# An antibody Fv against Trichuris cytochrome b-c1 complex subunit 6

This site on Trichuris cytochrome b-c1 complex subunit 6 poses a problem of mixed chemistry. Leucines and valines lie on a largely helical surface among glutamates and lysines, next to a polar loop. A binder has to cover nonpolar groups while compensating any polar group it takes away from water. All structures and outcomes described here are computed rather than measured, so experiments could tell a different story.

Target sequence: MAEEEIQDPLQKLREKCKEDPCGKFVQALGVCTERVLSRKSTEENCHDEVVDLMTCVDKCAVSRAFKMLK

Starting Fv: VH: EVQLVESGGDLVKPGGSLKLSCAASGFTFSNYMMSWVRQTPDKRLEWVATITSDGSKTYYPDTVKGRFTISRDNAKNTLYLQMSSLKSEDTAMYYCTRIGNPGQPNFLWMDYWGQGTSVTVSS VL: NIMMTQSPSSLAVSAGEKVTMNCKSSQSLYNSNVQLILLAWYQQKPGQSPKLLIYWASNRASGVPDRFTGSGSGTDFTLTISSVQTEDLAVYYCHQLLRLDSRTFGGGTKLEIK

Modelled complex:
Amino acid sequence: MAEEEIQDPLQKLREKCKEDPCGKFVQALGVCTERVLSRKSTEENCHDEVVDLMTCVDKCAVSRAFKMLK
Amino acid sequence: EVQLVESGGDLVKPGGSLKLSCAASGFTFSNYMMSWVRQTPDKRLEWVATITSDGSKTYYPDTVKGRFTISRDNAKNTLYLQMSSLKSEDTAMYYCTRIGNPGQPNFLWMDYWGQGTSVTVSS
Amino acid sequence: NIMMTQSPSSLAVSAGEKVTMNCKSSQSLYNSNVQLILLAWYQQKPGQSPKLLIYWASNRASGVPDRFTGSGSGTDFTLTISSVQTEDLAVYYCHQLLRLDSRTFGGGTKLEIK
Repeated sequence: MAEEEIQDPLQKLREKCKEDPCGKFVQALGVCTERVLSRKSTEENCHDEVVDLMTCVDKCAVSRAFKMLK
Repeated sequence: EVQLVESGGDLVKPGGSLKLSCAASGFTFSNYMMSWVRQTPDKRLEWVATITSDGSKTYYPDTVKGRFTISRDNAKNTLYLQMSSLKSEDTAMYYCTRIGNPGQPNFLWMDYWGQGTSVTVSS
Repeated sequence: NIMMTQSPSSLAVSAGEKVTMNCKSSQSLYNSNVQLILLAWYQQKPGQSPKLLIYWASNRASGVPDRFTGSGSGTDFTLTISSVQTEDLAVYYCHQLLRLDSRTFGGGTKLEIK
């Protein structure tokens, strides 16, 4: 019996977008996160990196979702 | 395919020393942070050590700090754990783990685990 | 160290049933500097090594079926399996990463299939 689950296409599109084309923003956030978490306390944050990643992912996922509706 | 193969587990007496090895293949070892996690006989998981990709920084919980040393040889694709002043509480299955790197969505989490090598500390 | 408490310690259900298990941390796992919830779930099937299941509280790792859902925030987290399959027999661990020198696991929840 093959599993036929209700697909969560928007979440899957967002994950694919993190690999391509948004991989460089995932990397930038990861580098920042590792640096912040290596310290007991710091004023450094990763807000710009989060915004950059989410902006890329949102644009990519919306674009691909519209193509699927046509 | 990513493979992590631990070795060097043994039966040792309290106060003894042991060096574990983990042979890595199927990925660019020098790009990844690596870690050791142990599973005690009661099935609890305990993080033991982490080392940065270039080996420049190491992290330990207080339970093993000063007794255990994580190290790596990037030319040999090998991770090590030197254990000393061993106690019965150190009895566990020791897993070599890879930590996802910043280019991955799951970065900082342990994404691949070896099969483990068994260490028993008993008089 | 941050204490991670899981409940229940074990449970048994029939295939097809919904399962919910909980994880509670002694401190908030949200880090505002990185805007991430520093929690993951691991699955360990009998005779196997642990496998990453959920990261950042709610993201499924590659290859993890849609029936697995992570949720929660702050100090209270939930792993839900919407329709348990026989291959889901495992111990499930939550794991926190507040700092690189602070990585602790919960005591685990053992899931059995009747």

Binder residues carry H: for the heavy chain or L: for the light chain, and target residues have no prefix. Numbering runs sequentially along each chain and follows no antibody scheme. Each variant is compared with the parent sequence, meaning the best design up to that point.

In the starting model, CDR-H3 lies along the target helix from Gln27 to Glu34. CDR-L1 reaches from that helix to the loop around Cys46, CDR-L3 meets Leu37, Ser38 and Lys40, and CDR-L2 sits by Glu15.

## The helix and its adjoining loop

The first variant combines L:L38F and L:R60K. L:Leu38 in CDR-L1 rests against Leu37, while L:Arg60 in CDR-L2 has no consistent partner. The modelled interaction gets weaker, and neither substitution is kept. No reliable binding geometry emerges. A phenyl ring may fit poorly against Leu37, although its effect cannot be separated from that of the lysine.

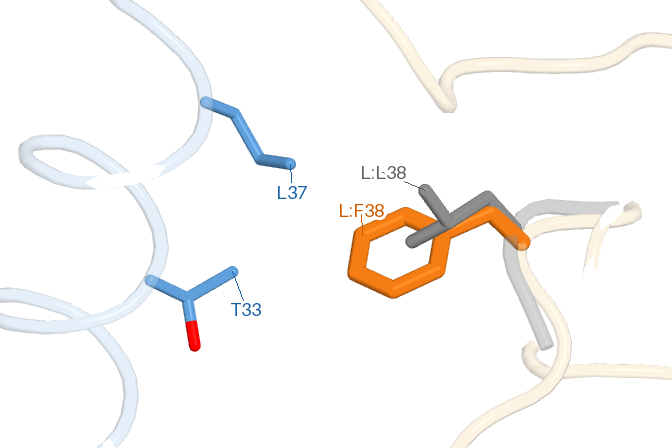
L:L38F is overlaid on the parent pose near Thr33 and Leu37, with the old side chain gray, the new one orange and target residues blue. Throughout, dashed lines are the polar contacts of just the one model drawn; the discussion ignores those that don't recur across predictions.

H:G103S and L:N33Q come next. H:Gly103 in CDR-H3 only grazes Val26 and Gln27. L:Asn33 in CDR-L1 lies against Glu44 and Asn45, hydrogen-bonds to the Glu44 backbone, and pairs its own backbone with that of Cys46. This variant is a better predicted binder and becomes the parent sequence. L:Gln33 preserves those hydrogen bonds, adds one to the Thr42 backbone and contacts Val36 and Asn45, whereas H:Ser103 merely brushes Gln27. Glutamine's extra methylene plausibly lets the amide reach further along the loop, but the serine may contribute too.

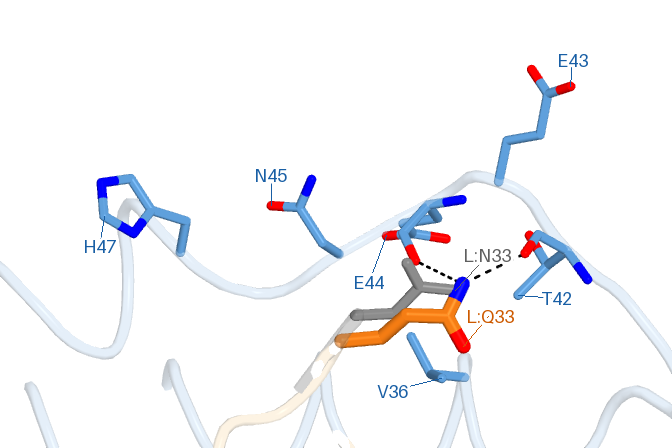
L:N33Q is shown with Val36, His47 and the target loop from Thr42 to Asn45.

## Light-chain contacts from Thr33 to Ser38

L:V34A and L:L100F alter two aliphatic residues together. L:Val34 in CDR-L1 sits among Thr33, Val36 and Cys46. L:Leu100 in CDR-L3 covers Leu37 and Ser38 and shares a main-chain hydrogen bond with Leu37. The pair is predicted to diminish binding sharply and is dropped. The complex is too uncertain to assign new contacts. Alanine could leave a gap where valine's methyl groups sit, and phenylalanine could add a shape mismatch.

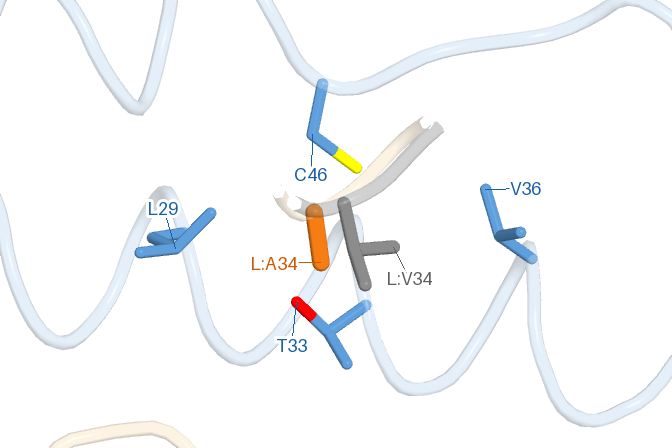
L:V34A is superimposed on the parent pose beside Leu29, Thr33, Val36 and Cys46.

Another variant pairs L:L100F with H:S103R, replacing the leucine on Leu37 and Ser38 and the serine that skims Gln27. It is a poorer predicted binder, so the parent sequence stays. L:Phe100 retains the leucine's contacts and also reaches Glu34, while H:Arg103 lies against Gln27. These contacts do not explain the decline. Because phenylalanine is compatible with a defined complex here, L:V34A probably contributes to the previous variant's larger loss.

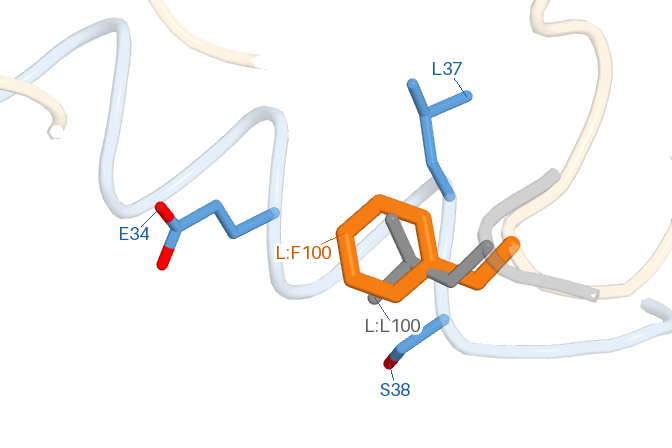
L:L100F is shown next to Glu34, Leu37 and Ser38.

L:R60S with L:L100S places serine at two sites. In the parent sequence, L:Arg60 has only a glancing contact with Gln7, and L:Leu100 lies over Leu37 and Ser38. The modelled interaction gets much weaker, and both substitutions are set aside. The Fv has no dependable placement. Loss of leucine's nonpolar surface is a likely cause, though this variant does not isolate it.

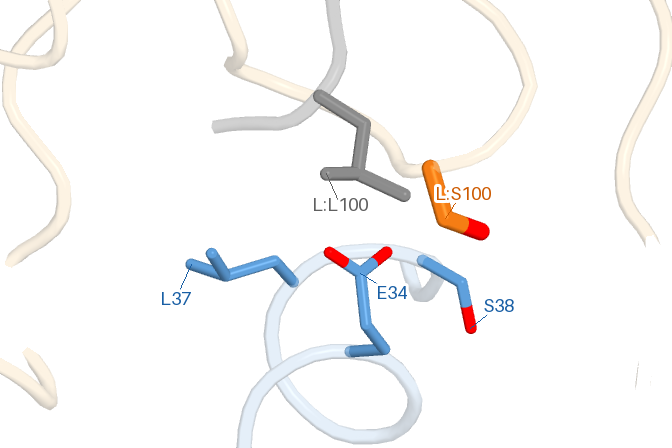
L:L100S appears with target residues Glu34, Leu37 and Ser38.

L:V34I, made alone, adds one carbon to the side chain that meets Thr33, Val36 and Cys46. It is predicted to be severely damaging, and valine stays. There is no trustworthy structure to inspect. Since isoleucine preserves both hydrophobicity and beta branching, the result suggests that the space between helix and loop has little room to spare.

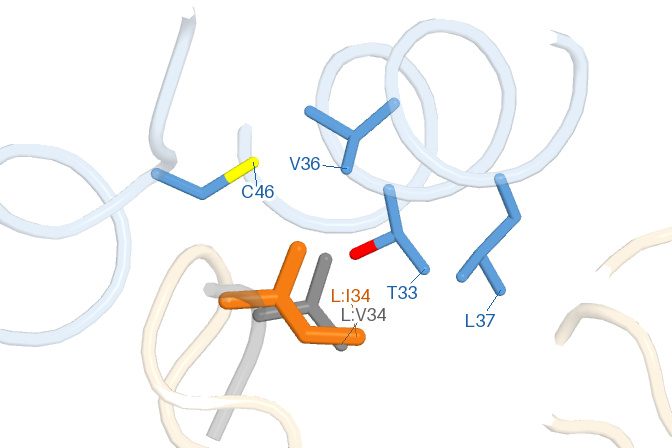
L:V34I is drawn among Thr33, Val36, Leu37 and Cys46.

The single substitution L:L100T puts a shorter, hydroxyl-bearing residue in place of the leucine against Leu37 and Ser38. This is a far poorer predicted binder and is not carried forward. Its contacts cannot be assigned reliably, but the loss belongs to this position alone. Threonine could still offer the backbone hydrogen bond, so leucine's reach, shape and nonpolar character probably matter.

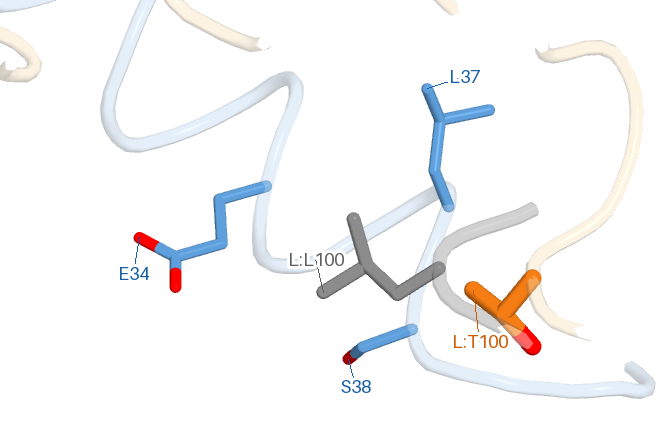
L:L100T is viewed alongside Glu34, Leu37 and Ser38.

L:V34Y and L:L100A enlarge the residue facing Thr33, Val36 and Cys46 while shrinking the one on Leu37 and Ser38. Together they are predicted to diminish binding greatly, leaving the parent sequence unchanged. The model settles on no convincing arrangement. Tyrosine may crowd its site and alanine may leave Leu37 uncovered, and either might be enough.

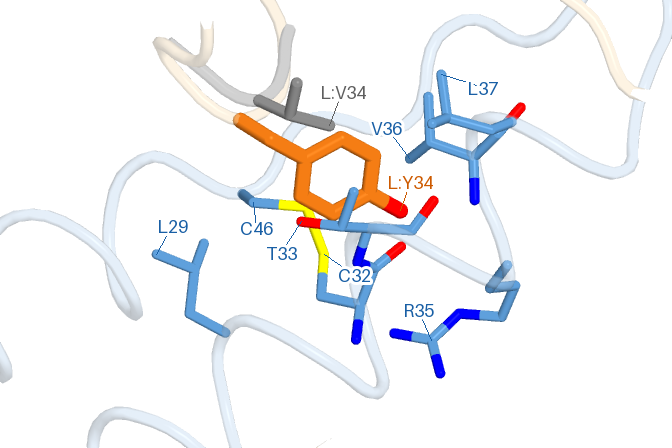
L:V34Y is placed on the parent pose, with neighbours including Leu29, Thr33, Val36 and Cys46.

L:V34M offers a flexible, unbranched side chain where valine touches Thr33, Val36 and Cys46. The modelled interaction becomes far weaker, and the substitution is discarded. Again the bound geometry is unresolved. Flexibility apparently cannot make up for the added length, and the variants at this position together point to a close fit around valine.

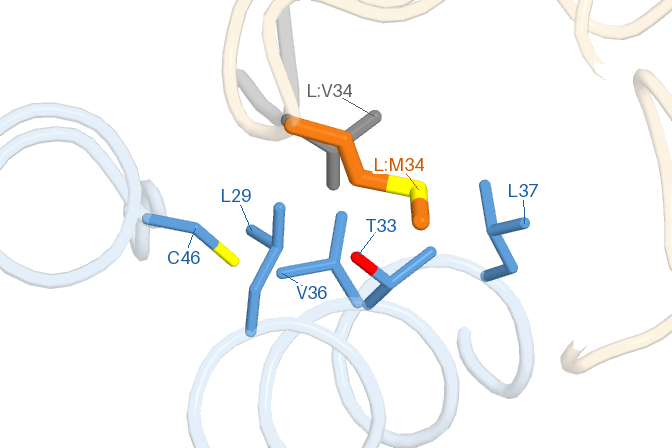
L:V34M is overlaid on the parent pose among Leu29, Thr33, Val36, Leu37 and Cys46.

## The charged residues around the site

H:L108R introduces a positive charge in CDR-H3, where H:Leu108 leans on Thr33 and Glu34. The substitution is predicted to be damaging, so leucine is retained. H:Arg108 forms a salt bridge with Glu34 and contacts Leu37, and H:Ser103 settles against Gln27. However, this position no longer covers Thr33, H:Pro102 loses its packing with Gln27, H:Phe107 leaves Leu29, and the backbone bond between L:Leu100 and Leu37 disappears. Accommodating arginine seems to shift the interface at a cost that the new ion pair does not repay.

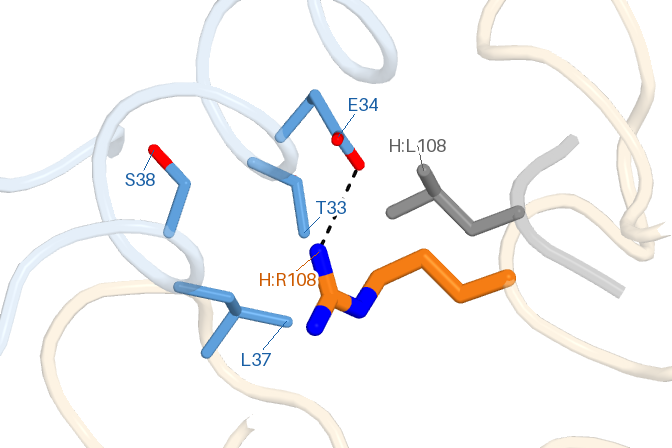
H:L108R is shown with Thr33, Glu34, Leu37 and Ser38.

L:S32H and L:N59D are made together. L:Ser32 in CDR-L1 has no persistent contact in the current parent sequence, and L:Asn59 in CDR-L2 only just reaches Glu15. The combination is predicted to boost binding, and both substitutions enter the parent sequence. L:Asp59 forms a salt bridge with target Lys18, though it also lies near the like charge of Glu15, and H:Pro105 regains a starting contact with that same lysine. L:His32 finds no lasting partner. The gain may arise around target Lys18, but neither the salt bridge nor either substitution can be credited alone.

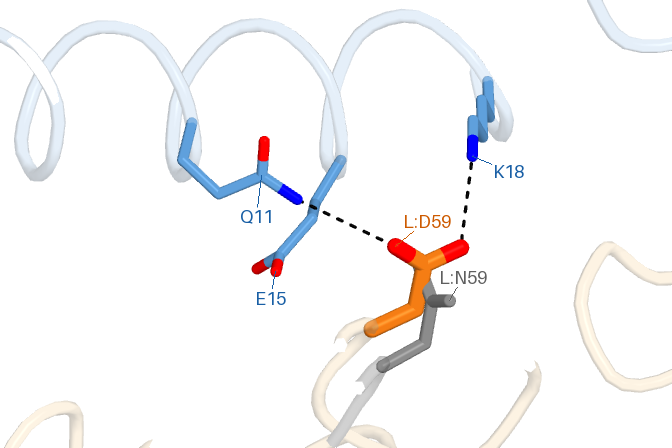
L:N59D is drawn beside target residues Gln11, Glu15 and Lys18.

L:R99S removes a long, cationic CDR-L3 side chain that lightly touches Leu37, Arg39 and Lys40. The result is a poorer predicted binder, and arginine stays. L:Ser99 keeps only a faint contact with Leu37. Elsewhere, H:Pro105 parts from target Lys18, and L:Asp59 is no longer close to Glu15. Despite its positively charged neighbours on the target, the arginine may help set the angle at which the Fv sits.

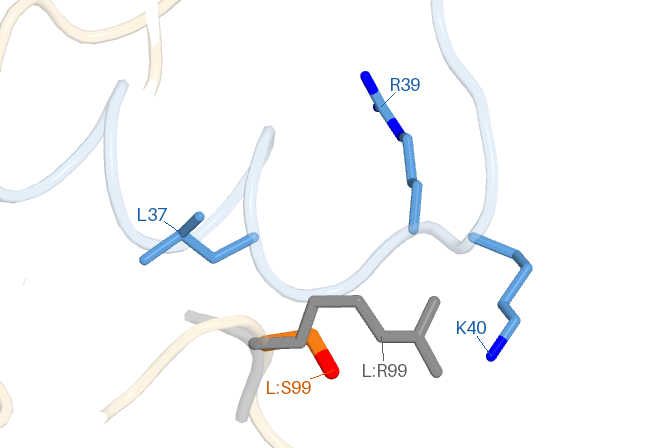
L:R99S appears near Leu37, Arg39 and Lys40.

## The helical surfaces under CDR-H3 and the light chain

H:P102L replaces a CDR-H3 proline that contacts Gln27, Gly30 and Val31 and makes a main-chain hydrogen bond with Gln27. The modelled interaction gets stronger, and this variant becomes the parent sequence. H:Leu102 gives up the Gln27 interactions, stays on Gly30 and Val31, and extends to Glu34. Glycine leaves an open patch on a helix surface, which leucine may cover more fully. Releasing proline's backbone constraint could also help the loop settle.

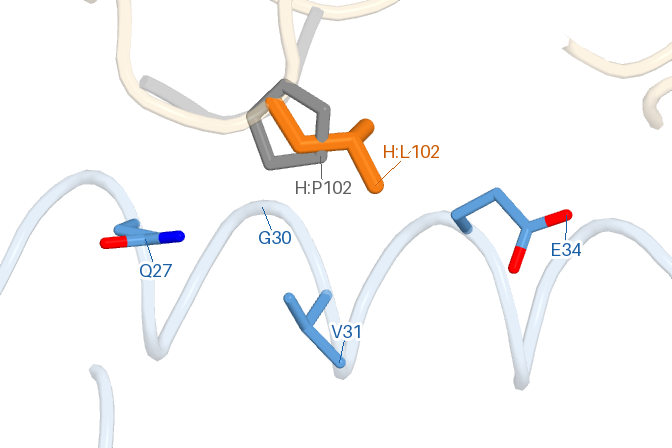
H:P102L is shown along Gln27, Gly30, Val31 and Glu34.

L:L38D and L:D101L exchange residue types between two loops. L:Leu38 touches Leu37, whereas L:Asp101 in CDR-L3 makes no regular contact with the target. The exchange is predicted to be highly damaging and is not adopted. No well-defined complex results. A carboxylate beside Leu37 would probably shed water without gaining a polar partner, although the new leucine might also disturb CDR-L3.

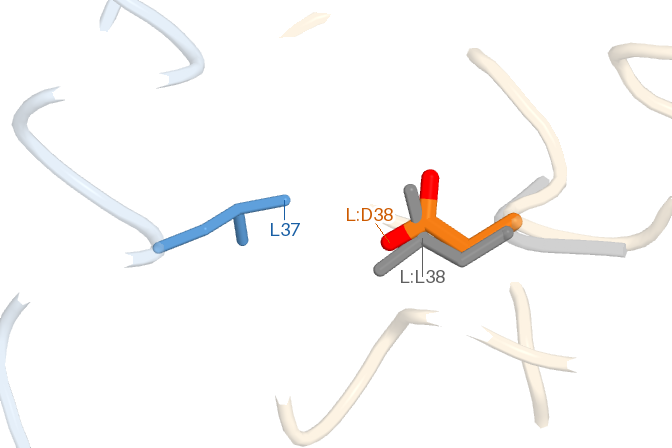
L:L38D is superimposed on the parent pose next to Leu37.

L:D59Y puts a neutral aromatic residue in place of the aspartate that pairs with target Lys18 and sits close to Glu15. It is predicted to be tolerated, with binding essentially unchanged, and the parent sequence keeps aspartate. L:Tyr59 rests against Glu15, and both the salt bridge and the like-charge contact are gone. Added packing and relief of repulsion may balance the lost attraction, which suggests that the salt bridge is replaceable.

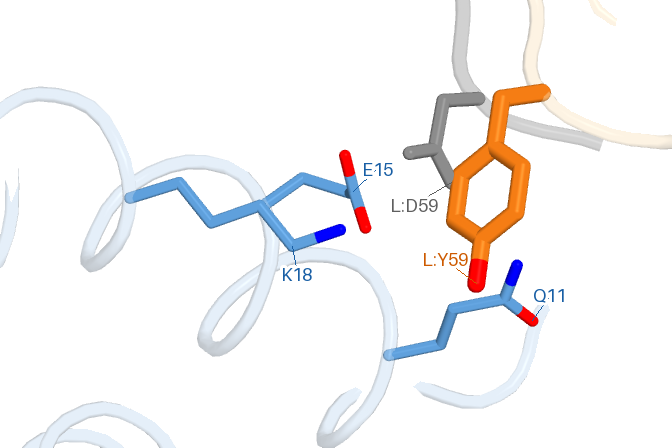
L:D59Y is viewed with target residues Gln11, Glu15 and Lys18.

## The assembled interface

The best design overall carries H:P102L, H:G103S, L:S32H, L:N33Q and L:N59D. It is a far better predicted binder than the starting Fv, and its interface is modelled with confidence.

Final Fv: VH: EVQLVESGGDLVKPGGSLKLSCAASGFTFSNYMMSWVRQTPDKRLEWVATITSDGSKTYYPDTVKGRFTISRDNAKNTLYLQMSSLKSEDTAMYYCTRIGNLSQPNFLWMDYWGQGTSVTVSS VL: NIMMTQSPSSLAVSAGEKVTMNCKSSQSLYNHQVQLILLAWYQQKPGQSPKLLIYWASDRASGVPDRFTGSGSGTDFTLTISSVQTEDLAVYYCHQLLRLDSRTFGGGTKLEIK

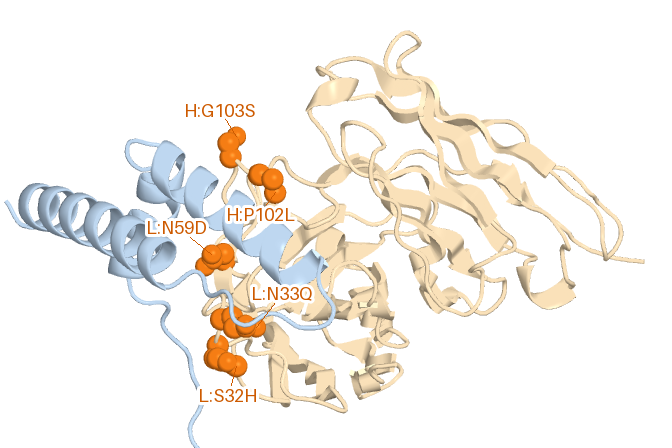
The whole final complex shows the target in pale blue and the binder in pale orange, with side chains that differ from the start as orange spheres.

## What the target wants from a binder

The predictions favor closely fitted aliphatic side chains along the helix from Gly30 to Ser38. Single substitutions support H:Leu102 over Gly30 and Val31, H:Leu108 on Thr33 and Glu34, L:Val34 between helix and loop, and L:Leu100 on Leu37 and Ser38. L:Leu38 also looks worth keeping, though the evidence comes only from paired substitutions. H:Phe107 covers Val26, Leu29, Gly30 and Thr33, but alternatives there are untested.

Around this core, the favored design is polar. L:Gln33 hydrogen-bonds to the target loop's backbone, L:Gln35 to His47, and L:Arg99 lies against Lys40. Aspartate and tyrosine serve about equally at L:59. In the framework, L:Asp66 pairs with target Lys12 and L:Lys18 with target Glu3, although neither salt bridge is tested by substitution.

The predictions argue against resizing L:Val34, putting small or polar residues at L:Leu100, or shortening L:Arg99 to serine. Less directly, they disfavor phenylalanine or aspartate against Leu37. They also favor keeping leucine at H:108 over an arginine that gains a salt bridge to Glu34 but unsettles the surrounding contacts.